User: Which surface of the clostridial ribonuclease P protein component does this nanobody cover?

Target: MPDVAQGLVLMLPERIRLRKSKEFQRVYLDGKAFYGKFITLRVLSRGDLDDTRFGFAPSRKIRRAVDRNLVKRRYREICRKCYPFLKSGYDVVVNIKESAVTATFAELRDDFYGLLKRAGLFLTS

Starting nanobody: DVQLQASGGGSVQAGGSLRLSCVASQNLSSFNTWGWYRQVPGSQRERVALISNDRKWVAGSVEGRFTISRDNAKNSIYLQMNNLKPEDSAVYYCRAQTYNSYWGQGTQVTVSS

Co-folded model of the target and the binder:
Amino acid sequence: MPDVAQGLVLMLPERIRLRKSKEFQRVYLDGKAFYGKFITLRVLSRGDLDDTRFGFAPSRKIRRAVDRNLVKRRYREICRKCYPFLKSGYDVVVNIKESAVTATFAELRDDFYGLLKRAGLFLTS
Amino acid sequence: DVQLQASGGGSVQAGGSLRLSCVASQNLSSFNTWGWYRQVPGSQRERVALISNDRKWVAGSVEGRFTISRDNAKNSIYLQMNNLKPEDSAVYYCRAQTYNSYWGQGTQVTVSS
């Protein structure tokens, strides 16, 4: 029997984050865009079984660093809550619009979930 | 220091039922998502059923037969498994997720034809 303990520690949040500029560039070049009220979701299938990864990119129009960090943190939290219900094998870039700074958490969540659904990223029965 | 205790496995004949339980050492509200996974030796662990505050999901292979539920007062989640088939035989693991992920020890389910 495989060792049951192996599953307790293996998934770090960093494994689900896009980090390198080349990873973002590939999504911009080859991914499909889905346009929302507060974000644009860009989705690229990698064609493998590895974890889906997310990159959060606030608009340069969000001038204050505190606001950029706030919207990134809010979207990371929204993403973390639904992540187990998402298909594997994708790279996703979330471009965050200026309007997201003044939106409620629920508005951001509903917009994000709606786009994930339209992109076909939720697990199906 | 999160601990998950899974139980309720066993041997049953095809068509039978089992109910798996997973008890957490913390309130369920400390986690975003709970789930049941299963693993056959030599294969990767696969998602069977998931539950959060606003969403449930079950794998297509068990849809209509398995139901996930939670009881916040008992810090527990359950997997009701009906109409069991030999291909459902596996070690079943519960999982609780926040920023980190926590796993219970497995409970064996064996379904005889």

Advisor: It covers the target's loop around Pro84 and Phe85, the helix carrying Arg80, and stretches near both termini, numbering each chain sequentially. All structures and outcomes here are model predictions, untested by experiment. Each trial modifies the reference, the best nanobody so far.

User: Can you tell me whether asparagine 32 to tyrosine, with leucine 50 to tyrosine, improves or worsens binding?

Advisor: It greatly worsens predicted binding. In CDR1, Asn32 grazes the target's Arg80; in CDR2, Leu50 rests against its Pro84 and Phe85. The variant has no reliable pose, and either ring might crowd the interface.

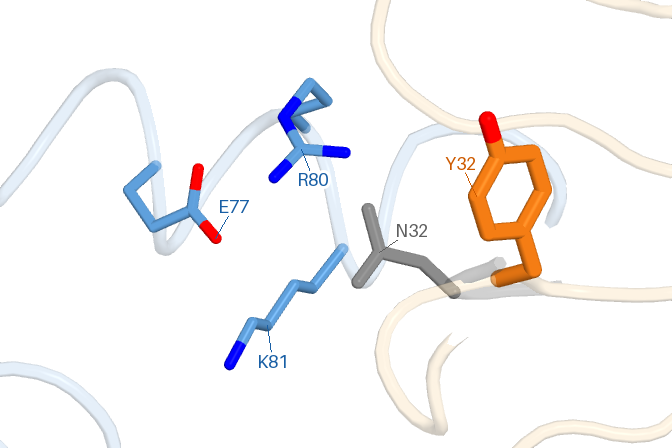
Asparagine 32 to tyrosine, overlaid on the reference pose near Glu77, Arg80 and Lys81, with the old side chain gray, the new orange and target residues blue. Here and below, any dashes link polar atoms that lie close in one sampled model; the text goes by what most predictions agree on, which may be fewer bonds.

User: Is the arginine 55 to lysine variant going to bind worse?

Advisor: Yes, worse, as modelled. Arg55, in CDR2, lies against the target's Phe85 and Phe122. Lysine keeps the charge but yields no dependable pose, suggesting that arginine's flat guanidinium group suits those rings.

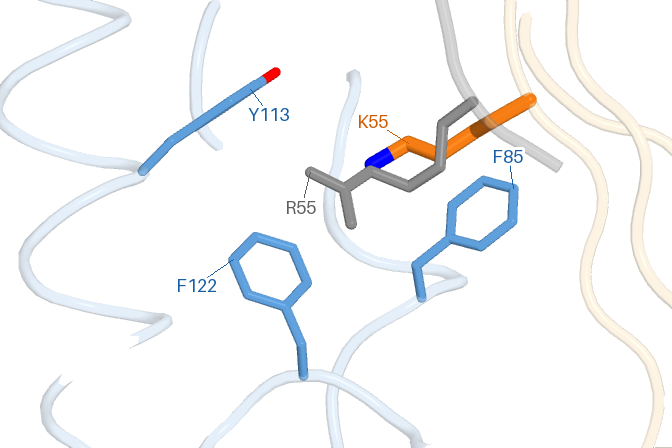
Arginine 55 to lysine, with target Phe85, Tyr113 and Phe122.

User: Would arginine 55 to asparagine hurt the binder's grip?

Advisor: Yes, it is expected to weaken binding, again leaving the pose uncertain. Asparagine is probably too short to span both phenylalanines.

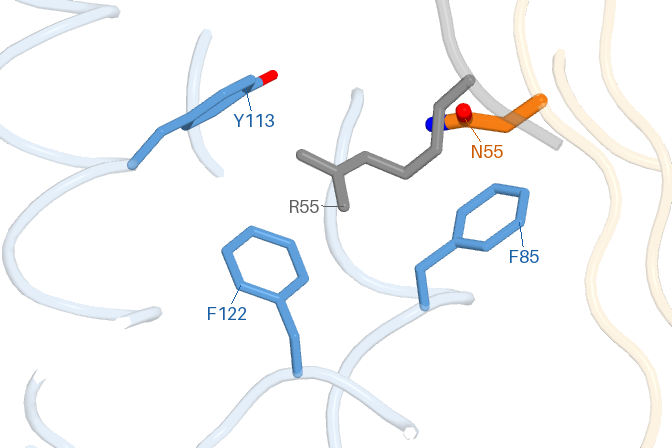
Arginine 55 to asparagine, with target Phe85, Tyr113 and Phe122.

User: Say what aspartate 54 to glutamate does to the interaction.

Advisor: It tightens the predicted interaction and enters the reference. Glutamate carries the same charge farther out from CDR2, but neither residue touches the target consistently, so contacts leave the gain unexplained.

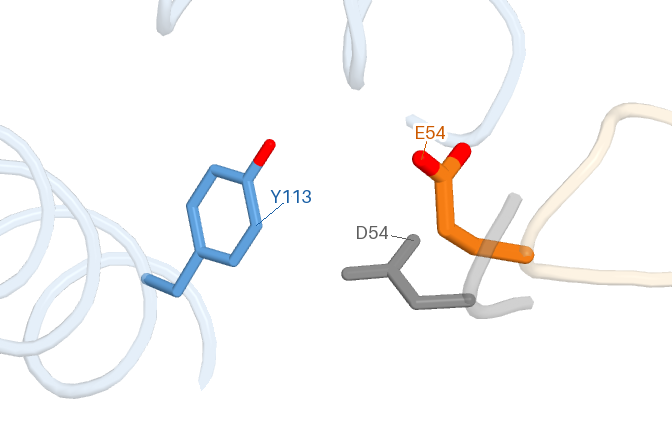
Aspartate 54 to glutamate, with target Tyr113.

User: True or false: phenylalanine 31 to aspartate, with serine 101 to aspartate, strengthens binding.

Advisor: True, predicted binding improves greatly, and both are kept. Neither original residue makes a lasting contact. Asp31, in CDR1, forms a salt bridge with the target's Arg80 and leans on Lys81, despite the nearby negative Glu77. Asp101, in CDR3, pairs with the target's Arg15. Complementary charge probably helps, though their contributions cannot be separated.

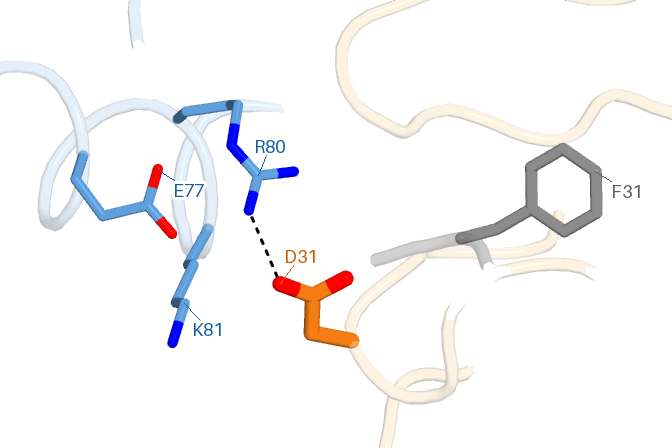
Phenylalanine 31 to aspartate near target Glu77, Arg80 and Lys81, with the old binder overlaid on the new pose.

User: Does serine 52 to asparagine, with tyrosine 99 to tryptophan, improve or worsen binding?

Advisor: It worsens computed binding. Either residue at CDR2 position 52 meets the target's Phe85. In CDR3, Tyr99 touches the target's Val9 and Arg80 and hydrogen-bonds to Glu77; tryptophan lies against Glu77 and Arg80 without that bond. Either replacement could be responsible.

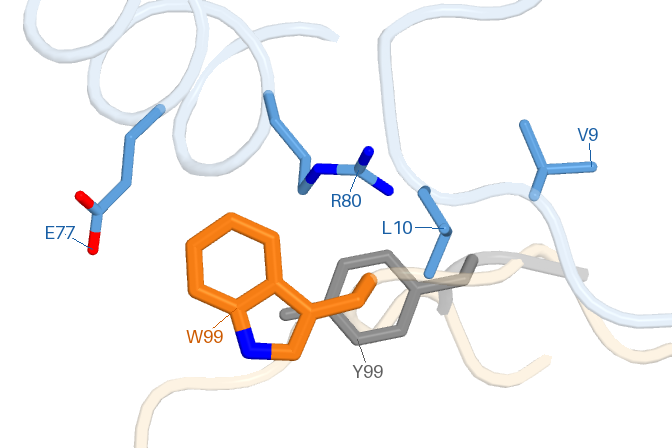
Tyrosine 99 to tryptophan, with target Val9, Leu10, Glu77 and Arg80.

User: Is a variant with aspartate 31 to glutamine and glutamate 54 to tryptophan going to bind worse?

Advisor: Yes, far worse in the prediction, with no trustworthy pose. Glutamine lacks the charge that pairs with the target's Arg80, while tryptophan adds bulk where Glu54 only brushes the target's Tyr113. Both may contribute.

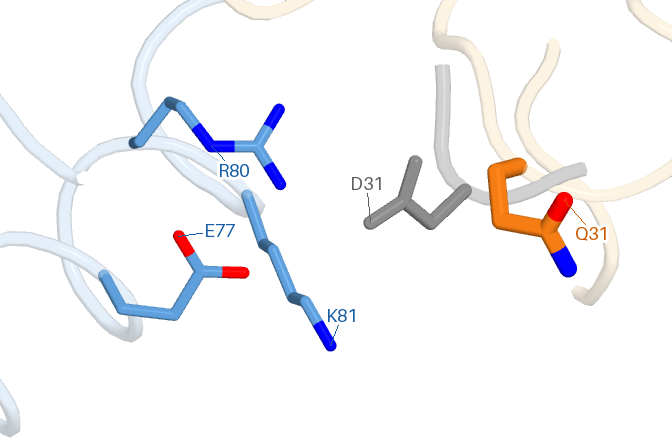
Aspartate 31 to glutamine, overlaid on the reference pose near target Glu77, Arg80 and Lys81.

User: Would serine 52 to glycine, with tyrosine 99 to phenylalanine, hurt the grip?

Advisor: Yes, modelled binding weakens sharply. Gly52 scarcely reaches the target's Phe85. Phe99, lacking the hydroxyl, trades the target's Val9, Arg80 and Glu77 for Leu10. The binder's Glu63 gains contact with target Ser125, apparently too little compensation.

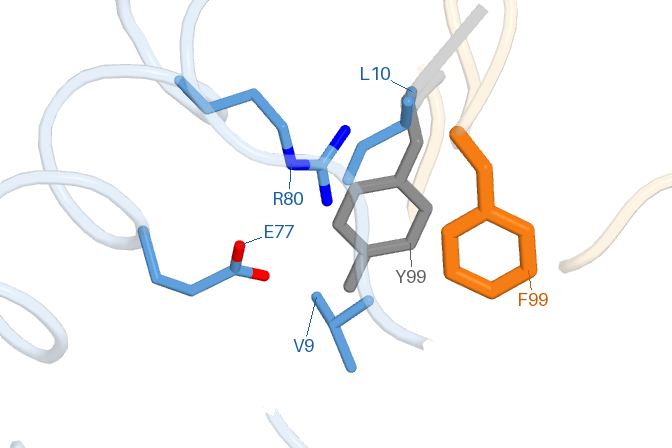
Tyrosine 99 to phenylalanine, with target Val9, Leu10, Glu77 and Arg80.

User: What does leucine 50 to glutamate do to the interaction?

Advisor: It loosens the predicted interaction severely, and no convincing pose remains. Leucine suits the target's nonpolar Pro84 and Phe85, where burying a carboxylate is probably costly.

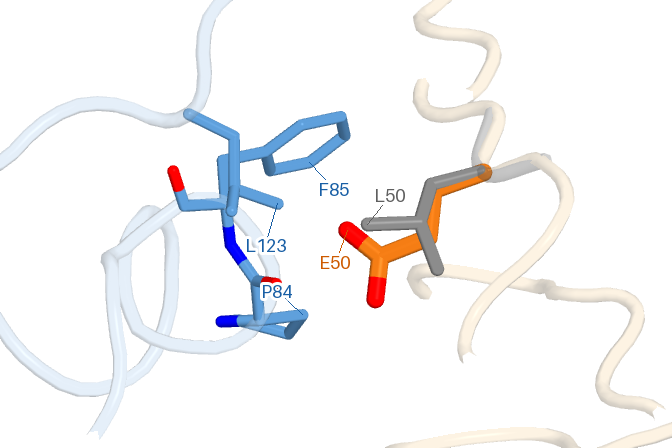
Leucine 50 to glutamate, overlaid on the reference pose near target Pro84, Phe85 and Leu123.

User: True or false: isoleucine 51 to valine, with threonine 98 to isoleucine, strengthens binding.

Advisor: False; computed binding gets weaker. Either residue at CDR2 position 51 merely skims the target's Phe85. In CDR3, Thr98 grazes the target's Arg80, whereas Ile98 hydrogen-bonds to it through its backbone. However, the binder's Tyr99 loses its bond to Glu77, which may outweigh that gain.

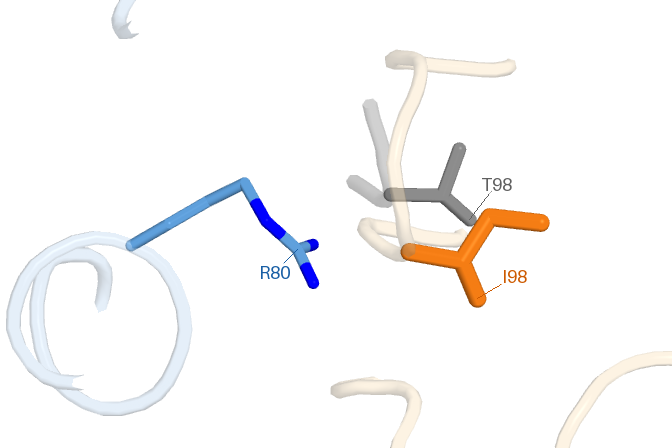
Threonine 98 to isoleucine, with target Arg80.

User: Can you tell me whether asparagine 32 to aspartate, with tyrosine 99 to tryptophan, improves or worsens binding?

Advisor: It improves predicted binding, and both join the reference. Asn32 has no stable contact, but Asp32 forms a salt bridge with the target's Arg80. Trp99 gives up Val9 and the Glu77 hydrogen bond, spreading across the target's Leu10, Met11, Arg76, Glu77 and Arg80.

Elsewhere in the binder, Gln97 gains a hydrogen bond to target Tyr83, Asp31 escapes Glu77's like charge, and Leu50 leaves Pro84. Tryptophan also appears in the weaker Asn52 variant, so its value may depend on its partners.

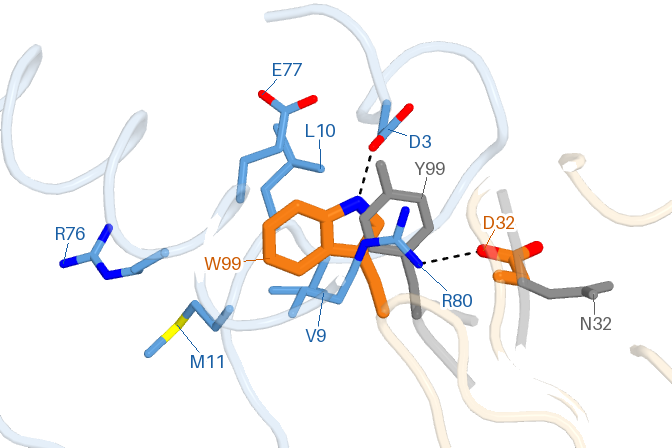
Tyrosine 99 to tryptophan and asparagine 32 to aspartate, with target residues including Leu10, Met11, Arg76, Glu77 and Arg80.

User: Is a variant with lysine 56 to isoleucine and threonine 98 to aspartate going to bind worse?

Advisor: Yes, much worse, as computed. Before and after, CDR2 position 56 hardly touches the target's Phe85, and position 98 hardly touches Arg80. The damage appears indirect: the binder's Asp32, Glu54 and Gln97 lose their bonds to Arg80, Tyr113 and Tyr83, respectively.

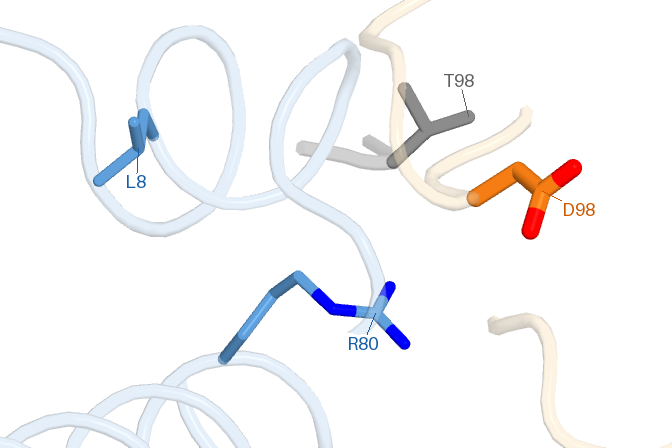
Threonine 98 to aspartate, with target Leu8 and Arg80.

User: Would aspartate 32 to glycine, with leucine 50 to phenylalanine, hurt the grip?

Advisor: Yes, predicted binding drops steeply, without a credible pose. Glycine cannot form the salt bridge to the target's Arg80, and phenylalanine may fit poorly against its Phe85.

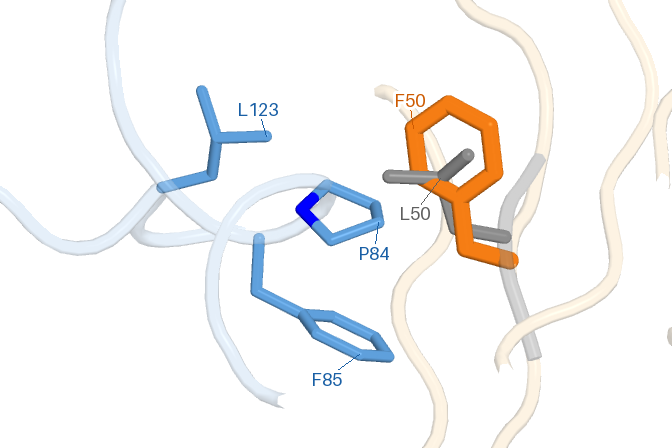
Leucine 50 to phenylalanine, with target Pro84, Phe85 and Leu123.

User: Say what isoleucine 51 to valine alone does to the interaction.

Advisor: Nothing notable; the modelled interaction holds, and the reference keeps isoleucine. Both residues only brush the target's Phe85. This points toward Ile98 as the earlier pair's problem, although the reference has since changed.

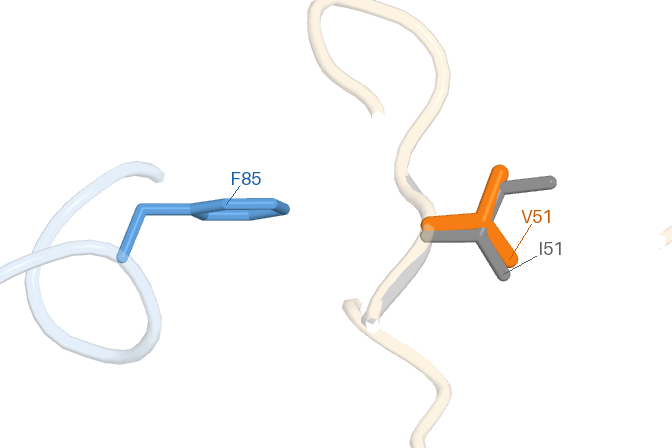
Isoleucine 51 to valine, with target Phe85.

User: True or false: glutamine 97 to asparagine strengthens binding.

Advisor: False; predicted binding gets far weaker. Gln97, in CDR3, hydrogen-bonds to the target's Tyr83 and rests on Pro84. Asparagine, one carbon shorter, holds neither, so reach seems to matter. The binder's Leu50 and Thr98 pick up Pro84, and Trp99 swaps Met11 for Pro13, but Asp31 loses Lys81 and Glu54 loses its Tyr113 bond.

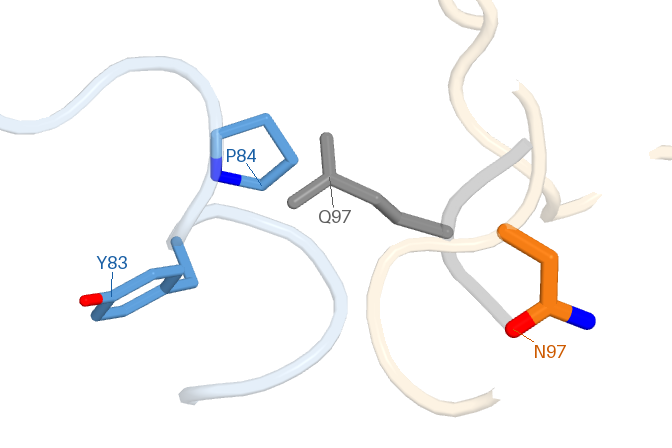
Glutamine 97 to asparagine, with target Tyr83 and Pro84.

User: Does leucine 50 to tyrosine alone improve or worsen binding?

Advisor: It greatly worsens expected binding, leaving no reliable pose. Leucine sits against the target's Phe85, where a larger, rigid ring probably does not fit.

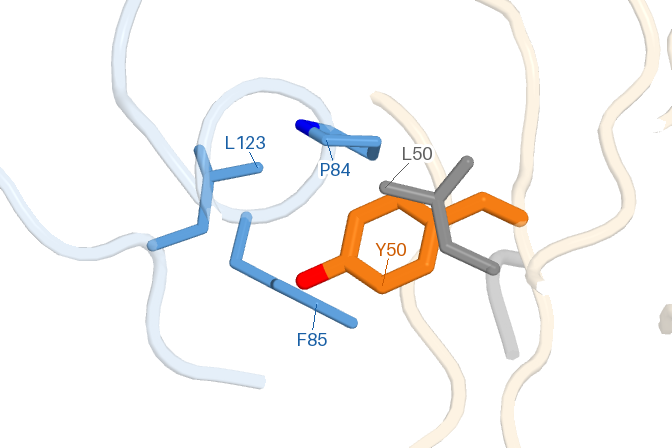
Leucine 50 to tyrosine, with target Pro84, Phe85 and Leu123.

User: Which design is best overall?

Advisor: The one carrying Asp31, Asp32, Glu54, Trp99 and Asp101. It has a confidently modelled interface and is predicted to bind far better than the start.

Final nanobody: DVQLQASGGGSVQAGGSLRLSCVASQNLSSDDTWGWYRQVPGSQRERVALISNERKWVAGSVEGRFTISRDNAKNSIYLQMNNLKPEDSAVYYCRAQTWNDYWGQGTQVTVSS

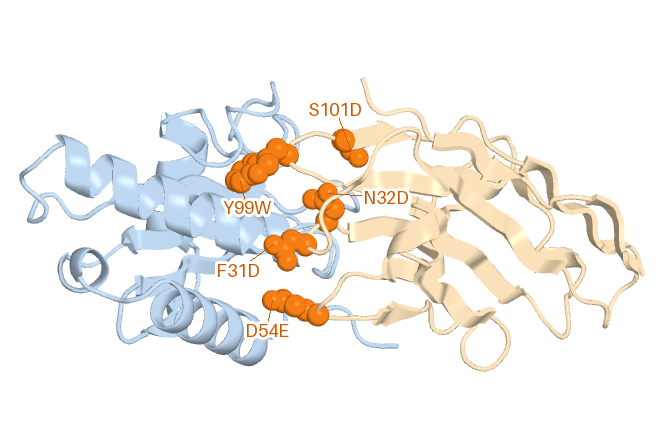
The final complex, with the target pale blue, the binder pale orange and side chains differing from the start as orange spheres.

User: What does this target want from a binder?

Advisor: The predictions favor close packing around the target's Phe85 by the binder's Thr33, Leu50, Ser52, Arg55 and Trp57. Framework Arg47 bonds to the backbone of that target loop, and Trp57 to that of Thr124, though no trial varies either.

Acidic binder residues suit the basic helix: in the final model, Asp31 pairs with Lys81 and Asp32 with Arg80. Glu54 and Gln97 supply polar groups long enough to reach the target's Tyr113 and Tyr83, while Trp99, alongside Asp32, offers a broad ring to the N-terminal stretch and helix. Asp101 arrives with a large predicted gain, but its salt bridge does not persist.

The predictions disfavor glutamate or aromatic rings at binder position 50, lysine or asparagine at 55, and shortening Gln97. Replacing Ser52 or Thr98, or removing the CDR1 acids, also looks unfavorable, although that evidence comes only from paired replacements.